Biochemist: The target is the UPF0102 protein HNQ39_003047 from Armatimonas, possibly just one domain of it: MSSTRAVGTLGEEAAVAFLERRGLRLVDTNVQFGPKSGLKGELDIIAWDDDTLAFIEVKTRHGRPGRVAPSENITPAKRRQLALLAHTYAARHGLLESDDLSLRFDVVSVFLGDDNTVLAVHHTKGAFIDGD

The starting minibinder is: SYLNRMLQEVRKASLRMKDKDEATAFLGAFEELDEALEDLIERSPELSNEEVEREHERIRERFKRKYPQFYDWFKDRLAGFLRWLLRRR

Computed backbone of the complex, before any changes:
Amino acid sequence: MSSTRAVGTLGEEAAVAFLERRGLRLVDTNVQFGPKSGLKGELDIIAWDDDTLAFIEVKTRHGRPGRVAPSENITPAKRRQLALLAHTYAARHGLLESDDLSLRFDVVSVFLGDDNTVLAVHHTKGAFIDGD
Amino acid sequence: SYLNRMLQEVRKASLRMKDKDEATAFLGAFEELDEALEDLIERSPELSNEEVEREHERIRERFKRKYPQFYDWFKDRLAGFLRWLLRRR
Repeated sequence: MSSTRAVGTLGEEAAVAFLERRGLRLVDTNVQFGPKSGLKGELDIIAWDDDTLAFIEVKTRHGRPGRVAPSENITPAKRRQLALLAHTYAARHGLLESDDLSLRFDVVSVFLGDDNTVLAVHHTKGAFIDGD
Repeated sequence: SYLNRMLQEVRKASLRMKDKDEATAFLGAFEELDEALEDLIERSPELSNEEVEREHERIRERFKRKYPQFYDWFKDRLAGFLRWLLRRR
């Protein structure tokens, strides 16, 4: 079986391919701010969905969608972490016009078979709202 | 929720900081604090008031020691968090 790291890479690659086929325009992937920044997490996928900048978390799992329990909601602390990372990214790239930026946060779930083939990809737009 | 409001205040304060590295470090300090405080929220139903106060004090002391440059901004908000948490019980 592939390592957990290799499985995560497969999921992220499948998510990017799926999103691009759906017409989203990839901006960046696997964005980290470095250990000296103090920010520990990473942004998995950043993409334009028409005029909306989406920050997309990728969840990879084995099994078919109907046989696996629904994905757990992203925890409140994880939501706040993602919001901090997205805020930092937008600030550094000159995307903030005001401190009232509304950020869209999506989840892409990638379902793999035992042989790591992609069985399904599910994209939840607006899985949570900044400040929820 | 208390932490969501603190997040919005932290984001606004960071935008007013002229040093971008300091602003990012400030956000990172909140990220670490938020993780610890959220863990306390999750455990608090199983804790007495005294245990919650003790855990909160440990979090405050660790934060002050690690981020002395940011502690003044957070100290009253940390006291408010404790009051908010104990009132919910």

Structural biologist: All the structures and binding effects we discuss are computed, and none is measured in a laboratory.

Biochemist: What does L7V/F30W do to the binder?

Structural biologist: It is predicted to destabilize the complex. Leu7, in the binder's first helix, packs against the target's Arg80 and Leu84, while the shorter valine reaches only Arg80. In the second helix, Phe30 rests on Leu84, which tryptophan merely grazes. Binder residues 14 and 15 also lose touch with the target's His87. Weaker packing around Leu84 is a plausible cause, so we keep the starting design.

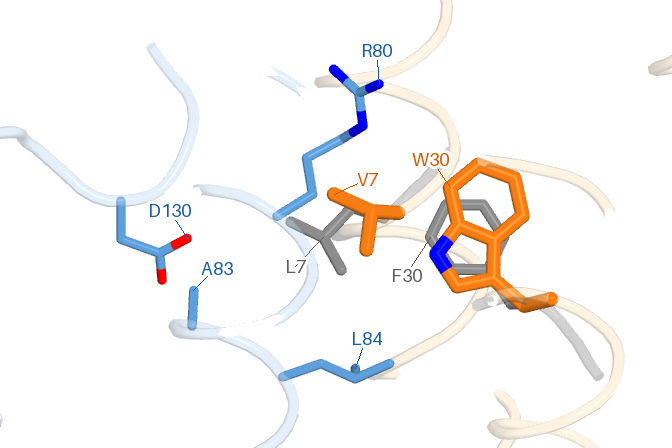
L7V/F30W near target Arg80, Ala83, Leu84 and Asp130, with old side chains gray, new ones orange and target residues blue. Each close-up shows one of several predicted models, with close polar atoms joined by dashes; the text goes by what most predictions agree on, which may be fewer bonds.

Biochemist: And N4D/R11L, both in the first helix?

Structural biologist: Predicted binding is improved, and this mutant becomes the incumbent, our best design so far. Asn4 hydrogen-bonds to the target's Arg80 and the backbone of Gly131 and Asp132. Aspartate trades those bonds for a salt bridge to Arg80, despite the like charge of Asp132 nearby. Leu11 still packs on target His87, giving up arginine's hydrogen bond there and its salt bridge to Asp130. The new charge pair or the nonpolar packing could explain the gain.

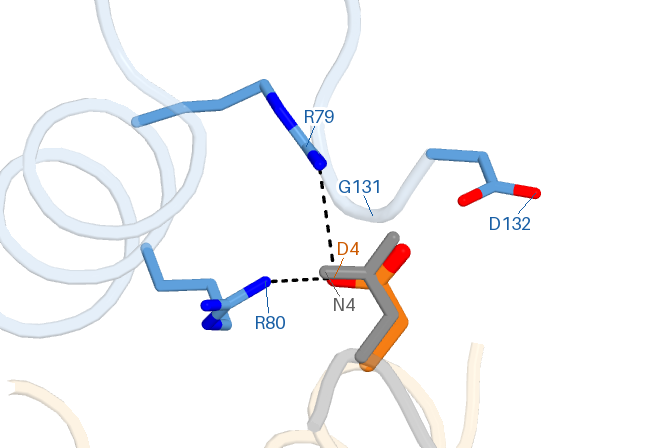
N4D beside target Arg79, Arg80, Gly131 and Asp132.

Biochemist: Building on that, how does L3F/S14T fare?

Structural biologist: It is predicted to diminish binding sharply. In the incumbent, Leu3 lies against target Arg80 and Ser14 just brushes His87. The mutant has no reliable bound structure, so I can't say whether the bulky ring or the branched threonine is responsible.

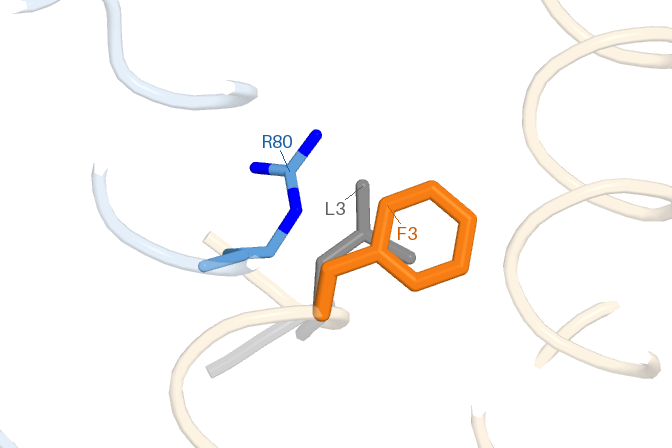
L3F with target Arg80.

Biochemist: What about D4F/E31A, one mutation in each helix?

Structural biologist: Predicted binding is essentially unchanged, and the incumbent stays. Phe4 forfeits the salt bridge but spreads over the target's Pro76, Arg79, Arg80, Gly131 and Asp132. Glu31 packs among target Leu39, Lys40, Gln81 and Leu84, hydrogen-bonding to Gln81 and the Lys40 backbone, whereas alanine makes only glancing contact. Added packing may offset the losses, or both positions may be tolerant.

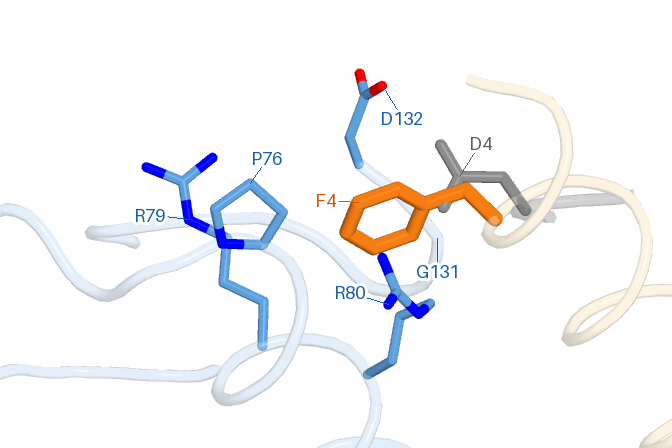
D4F among target Pro76, Arg79, Arg80, Gly131 and Asp132.

Biochemist: How about L15V/D34W?

Structural biologist: That is predicted to destabilize the complex severely. Trp34 still packs on target Arg80 but cannot make aspartate's salt bridge, and the binder's Leu3 and Asp4 lose their hold on that arginine too. Position 15 moves from target His87 to Leu96, while binder Lys20 and Thr24 find new contacts farther along the target helix from Arg80. I infer that the binder shifts as its grip on Arg80 loosens.

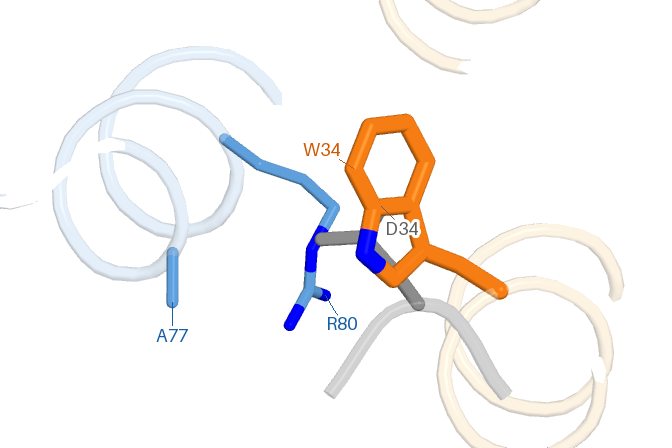
D34W next to target Ala77 and Arg80.

Biochemist: What happens with L15T/T24Y?

Structural biologist: Predicted binding stays about level, so it isn't adopted. Thr15 lacks leucine's steady contact with target His87. Tyr24 packs on target Thr88, replacing threonine's contacts with Ser37 and Leu39 and its hydrogen bond to Arg92. Neither original side chain looks indispensable.

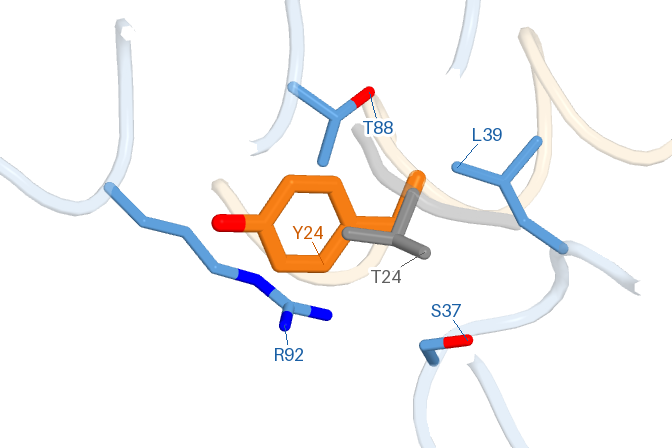
T24Y with target Ser37, Leu39, Thr88 and Arg92.

Biochemist: And Q8I/E38M?

Structural biologist: Predicted binding is greatly reduced, with no dependable model of the complex. Binder Gln8 only skims the target's Asp130 and Gly131, but Glu38 packs on Pro76 and Ala77 and forms a salt bridge with Arg80. Methionine has no charge to offer, which makes it my main suspect.

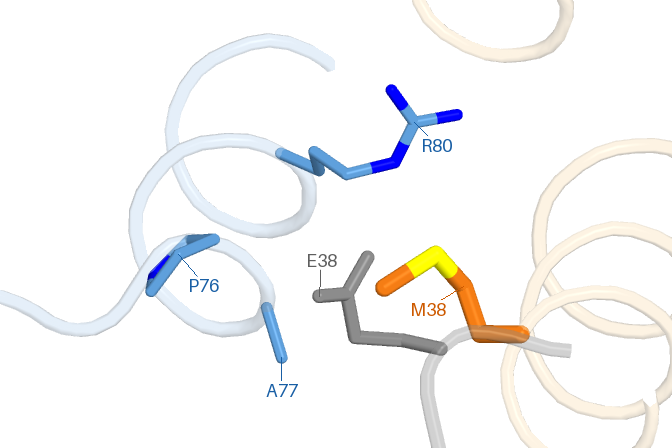
E38M beside target Pro76, Ala77 and Arg80.

Biochemist: L27I/E31I puts two isoleucines in the second helix. What follows?

Structural biologist: Predicted binding hardly moves, and we keep the incumbent. Ile27 packs on target Leu84 as leucine does. Ile31 retains contact with Gln81 and Leu84 but loses Leu39, Lys40 and glutamate's hydrogen bonds. As with alanine, position 31 seems to manage without a charge.

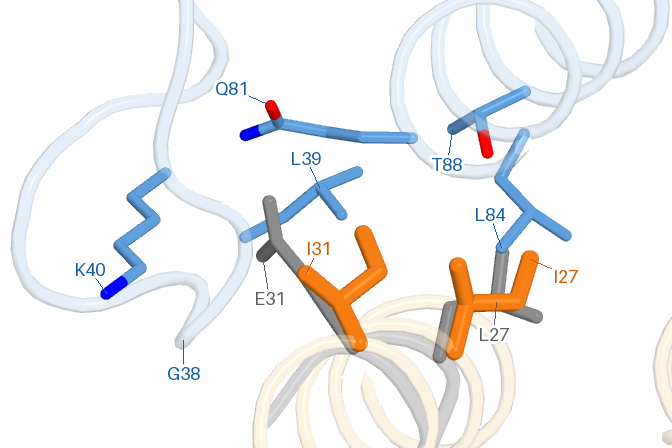
L27I/E31I near target Leu39, Lys40, Gln81, Leu84 and Thr88.

Biochemist: What does K20M/E38Y give?

Structural biologist: A steep drop in predicted binding, and the binder can't be placed with confidence. Its Lys20 has no steady target contact to lose, whereas tyrosine at 38 cannot reproduce the salt bridge to target Arg80. That again points toward Glu38.

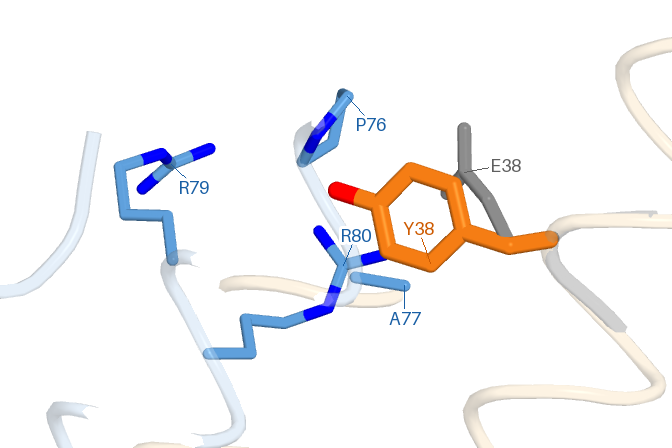
E38Y laid onto the incumbent's pose, with target Pro76, Ala77, Arg79 and Arg80.

Biochemist: Back in the first helix, what about L11M/S14Y?

Structural biologist: It is predicted to diminish binding greatly. Met11 packs on target His87 as leucine does, but Tyr14 trades serine's light touch on His87 for faint contacts with Thr88, Ala91 and Arg92. Binder Phe30 loses target Leu84, Leu15 loses His87, and Leu39 touches binder Leu27 in place of Glu31. The large ring may be nudging the helices out of position.

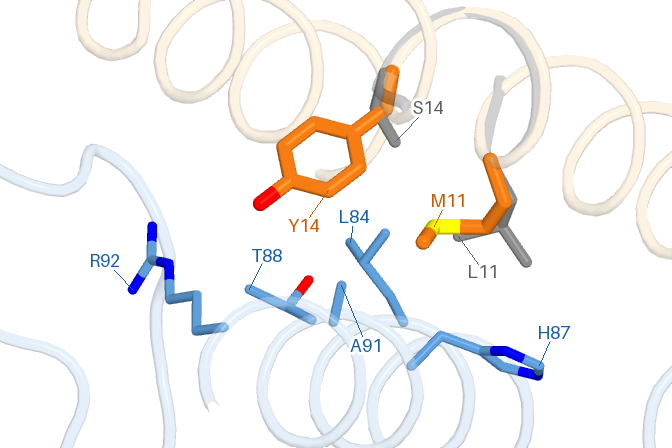
L11M/S14Y with target Leu84, His87, Thr88, Ala91 and Arg92.

Biochemist: And L7F/E35K?

Structural biologist: Predicted binding is reduced. Phe7 keeps leucine's contacts with target Arg80 and Leu84 and adds Ala83. Lys35 grazes Ala77 and Gln81, where glutamate has no steady partner. Binder Leu15 slips off His87, and target Leu39 again switches from Glu31 to Leu27. The ring may fit poorly, or lysine may be unwelcome on a face rich in positive charge.

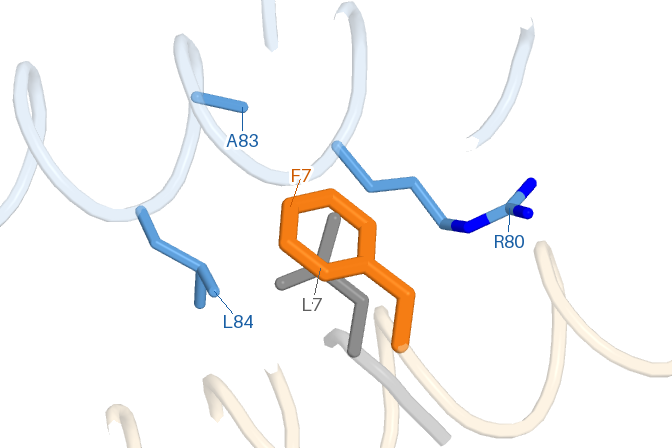
L7F against target Arg80, Ala83 and Leu84.

Biochemist: How does L7E/T24D come out?

Structural biologist: It is predicted to destabilize the complex badly, leaving no trustworthy bound arrangement. Both mutations put acids where the incumbent packs on target leucines: Leu7 on Leu84 and Thr24 on Leu39. Burying a charge is costly, and the nearby Arg80 and Arg92 apparently don't compensate.

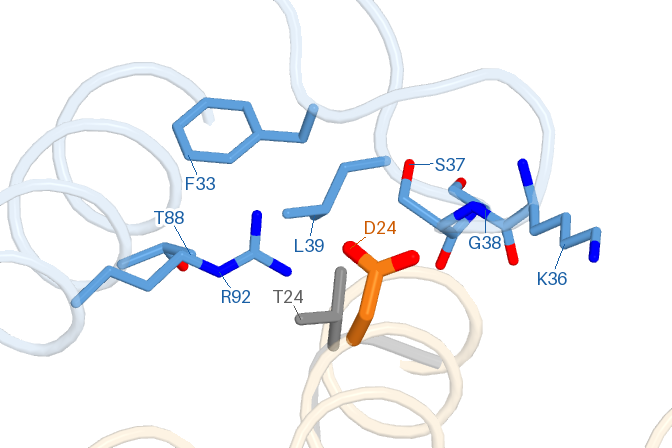
T24D laid onto the incumbent's pose, near target Lys36, Ser37, Leu39, Thr88 and Arg92.

Biochemist: What about L7D/E38Y?

Structural biologist: Here too predicted binding is much reduced, and the binder's placement is uncertain. The mutant replaces both the nonpolar side chain on target Leu84 and Glu38's charge beside Arg80. Either might suffice, and an acid at 7 doesn't appear to stand in for the one at 38.

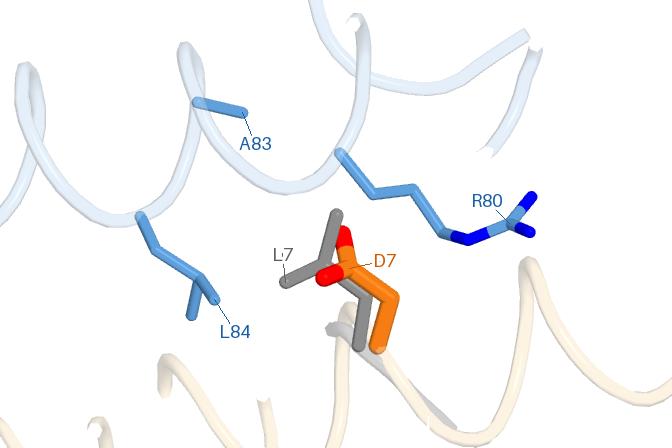
L7D laid onto the incumbent's pose, with target Arg80, Ala83 and Leu84.

Biochemist: And L7F/L15I?

Structural biologist: This pair is predicted to diminish binding. Phe7 again adds target Ala83 to Arg80 and Leu84, and Ile15 preserves leucine's packing on His87, so the contacts don't explain the decline. Since L7F loses with two different partners, I suspect the ring suits this spot less well than leucine.

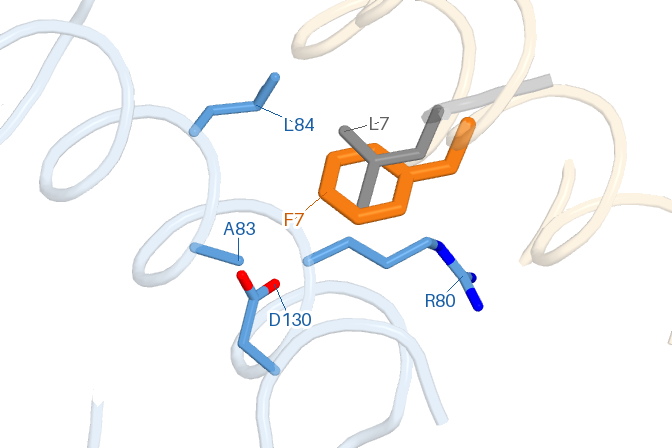
L7F near target Arg80, Ala83, Leu84 and Asp130.

Biochemist: What is the result for L7Q/E31Y?

Structural biologist: Predicted binding is reduced. Gln7 still reaches target Arg80 and Leu84, but brings a polar amide to a nonpolar patch. Tyr31 keeps the hydrogen bond to Gln81 while losing Leu39 and the bond to the Lys40 backbone, and binder Leu15 leaves His87. Other replacements at 31 are tolerated, so I lean toward the loss of Leu7 as the cause.

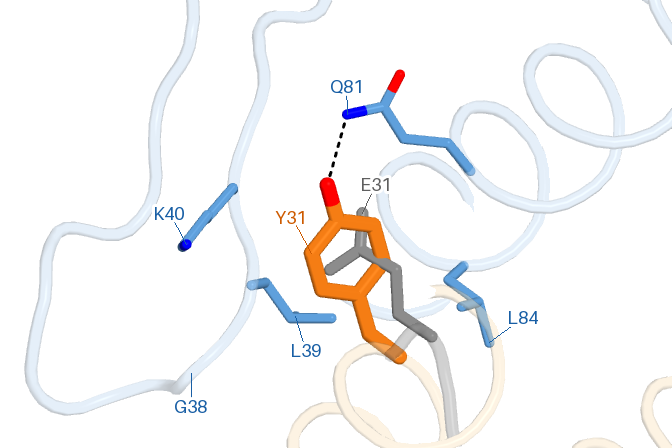
E31Y among target Gly38, Leu39, Lys40, Gln81 and Leu84.

Biochemist: And K20L/E32D, both in the second helix?

Structural biologist: It is predicted to stabilize the complex and becomes the incumbent. Neither original residue has a steady target contact. Now Leu20 packs on target Arg92, Asp32 forms a salt bridge with Lys40, and the binder's unchanged Asp21 pairs with Arg92. Removing lysine's charge may make that arginine easier to approach, though the mutations share the credit.

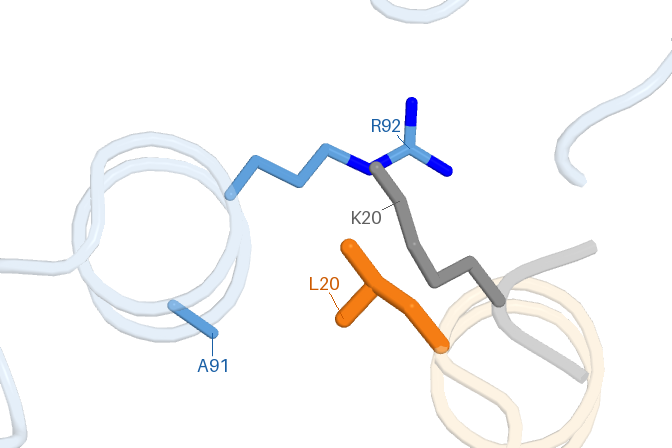
K20L beside target Ala91 and Arg92.

Biochemist: On that background, what does E31N/D39E do?

Structural biologist: It is predicted to boost binding, so it is carried forward. Asn31 gives up glutamate's contacts with target Lys40 but keeps Leu39, Leu84 and the hydrogen bond to Gln81, on which it now also packs. Binder residue 39 has no steady target contact before or after. The smaller amide may fit more snugly, or glutamate at 39 may favor the helix; the contacts don't settle it.

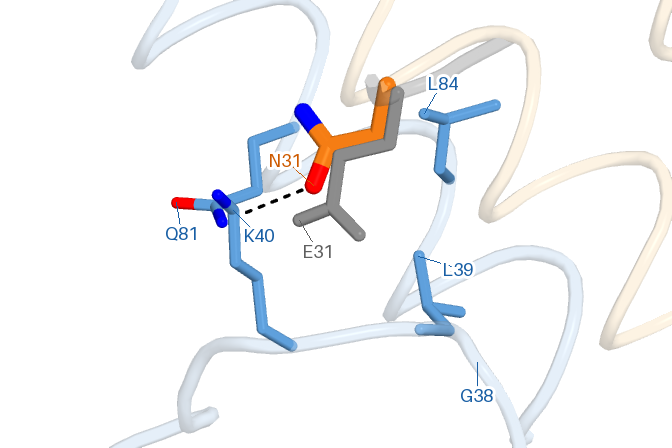
E31N with target Gly38, Leu39, Lys40, Gln81 and Leu84.

Biochemist: Which design is best overall?

Structural biologist: That one, carrying N4D/R11L/K20L/E31N/E32D/D39E. Its predicted binding is greatly improved over the start, and its interface is modelled with confidence. The sequence is: SYLDRMLQEVLKASLRMKDLDEATAFLGAFNDLDEALEELIERSPELSNEEVEREHERIRERFKRKYPQFYDWFKDRLAGFLRWLLRRR

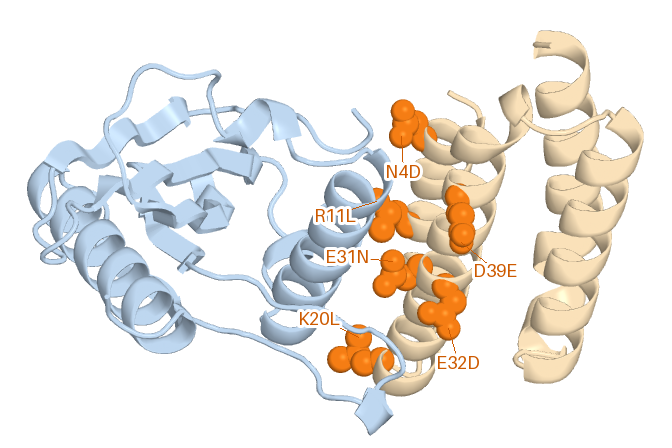
The whole final complex, with the target pale blue, the binder pale orange and side chains that differ from the start as orange spheres.

Biochemist: So what does this target want from a binder?

Structural biologist: The predictions favor two helices that combine nonpolar packing with well-placed acids. Target Arg80 is the hub, paired with binder Asp4, Asp34 and Glu38 and flanked by Leu3 and Leu7. Target Leu84 takes hydrophobic side chains at 7, 27 and 30, and His87 takes leucines at 11 and 15, with a small serine hydrogen-bonding from 14. At the edges, binder Leu20, Asp21 and Thr24 meet Arg92, Asp32 and Glu35 pair with Lys40, and Asn31 bonds to Gln81.

Positions 4, 15, 24 and 31 tolerate some variety. The predictions argue against replacing Leu7, removing the acid at 34 or 38, or enlarging residues 3, 14 or 30. Every mutation comes paired with another, though, so these preferences are inferred, and they are best supported at Leu7 and Glu38, where several different replacements all accompany weaker predicted binding.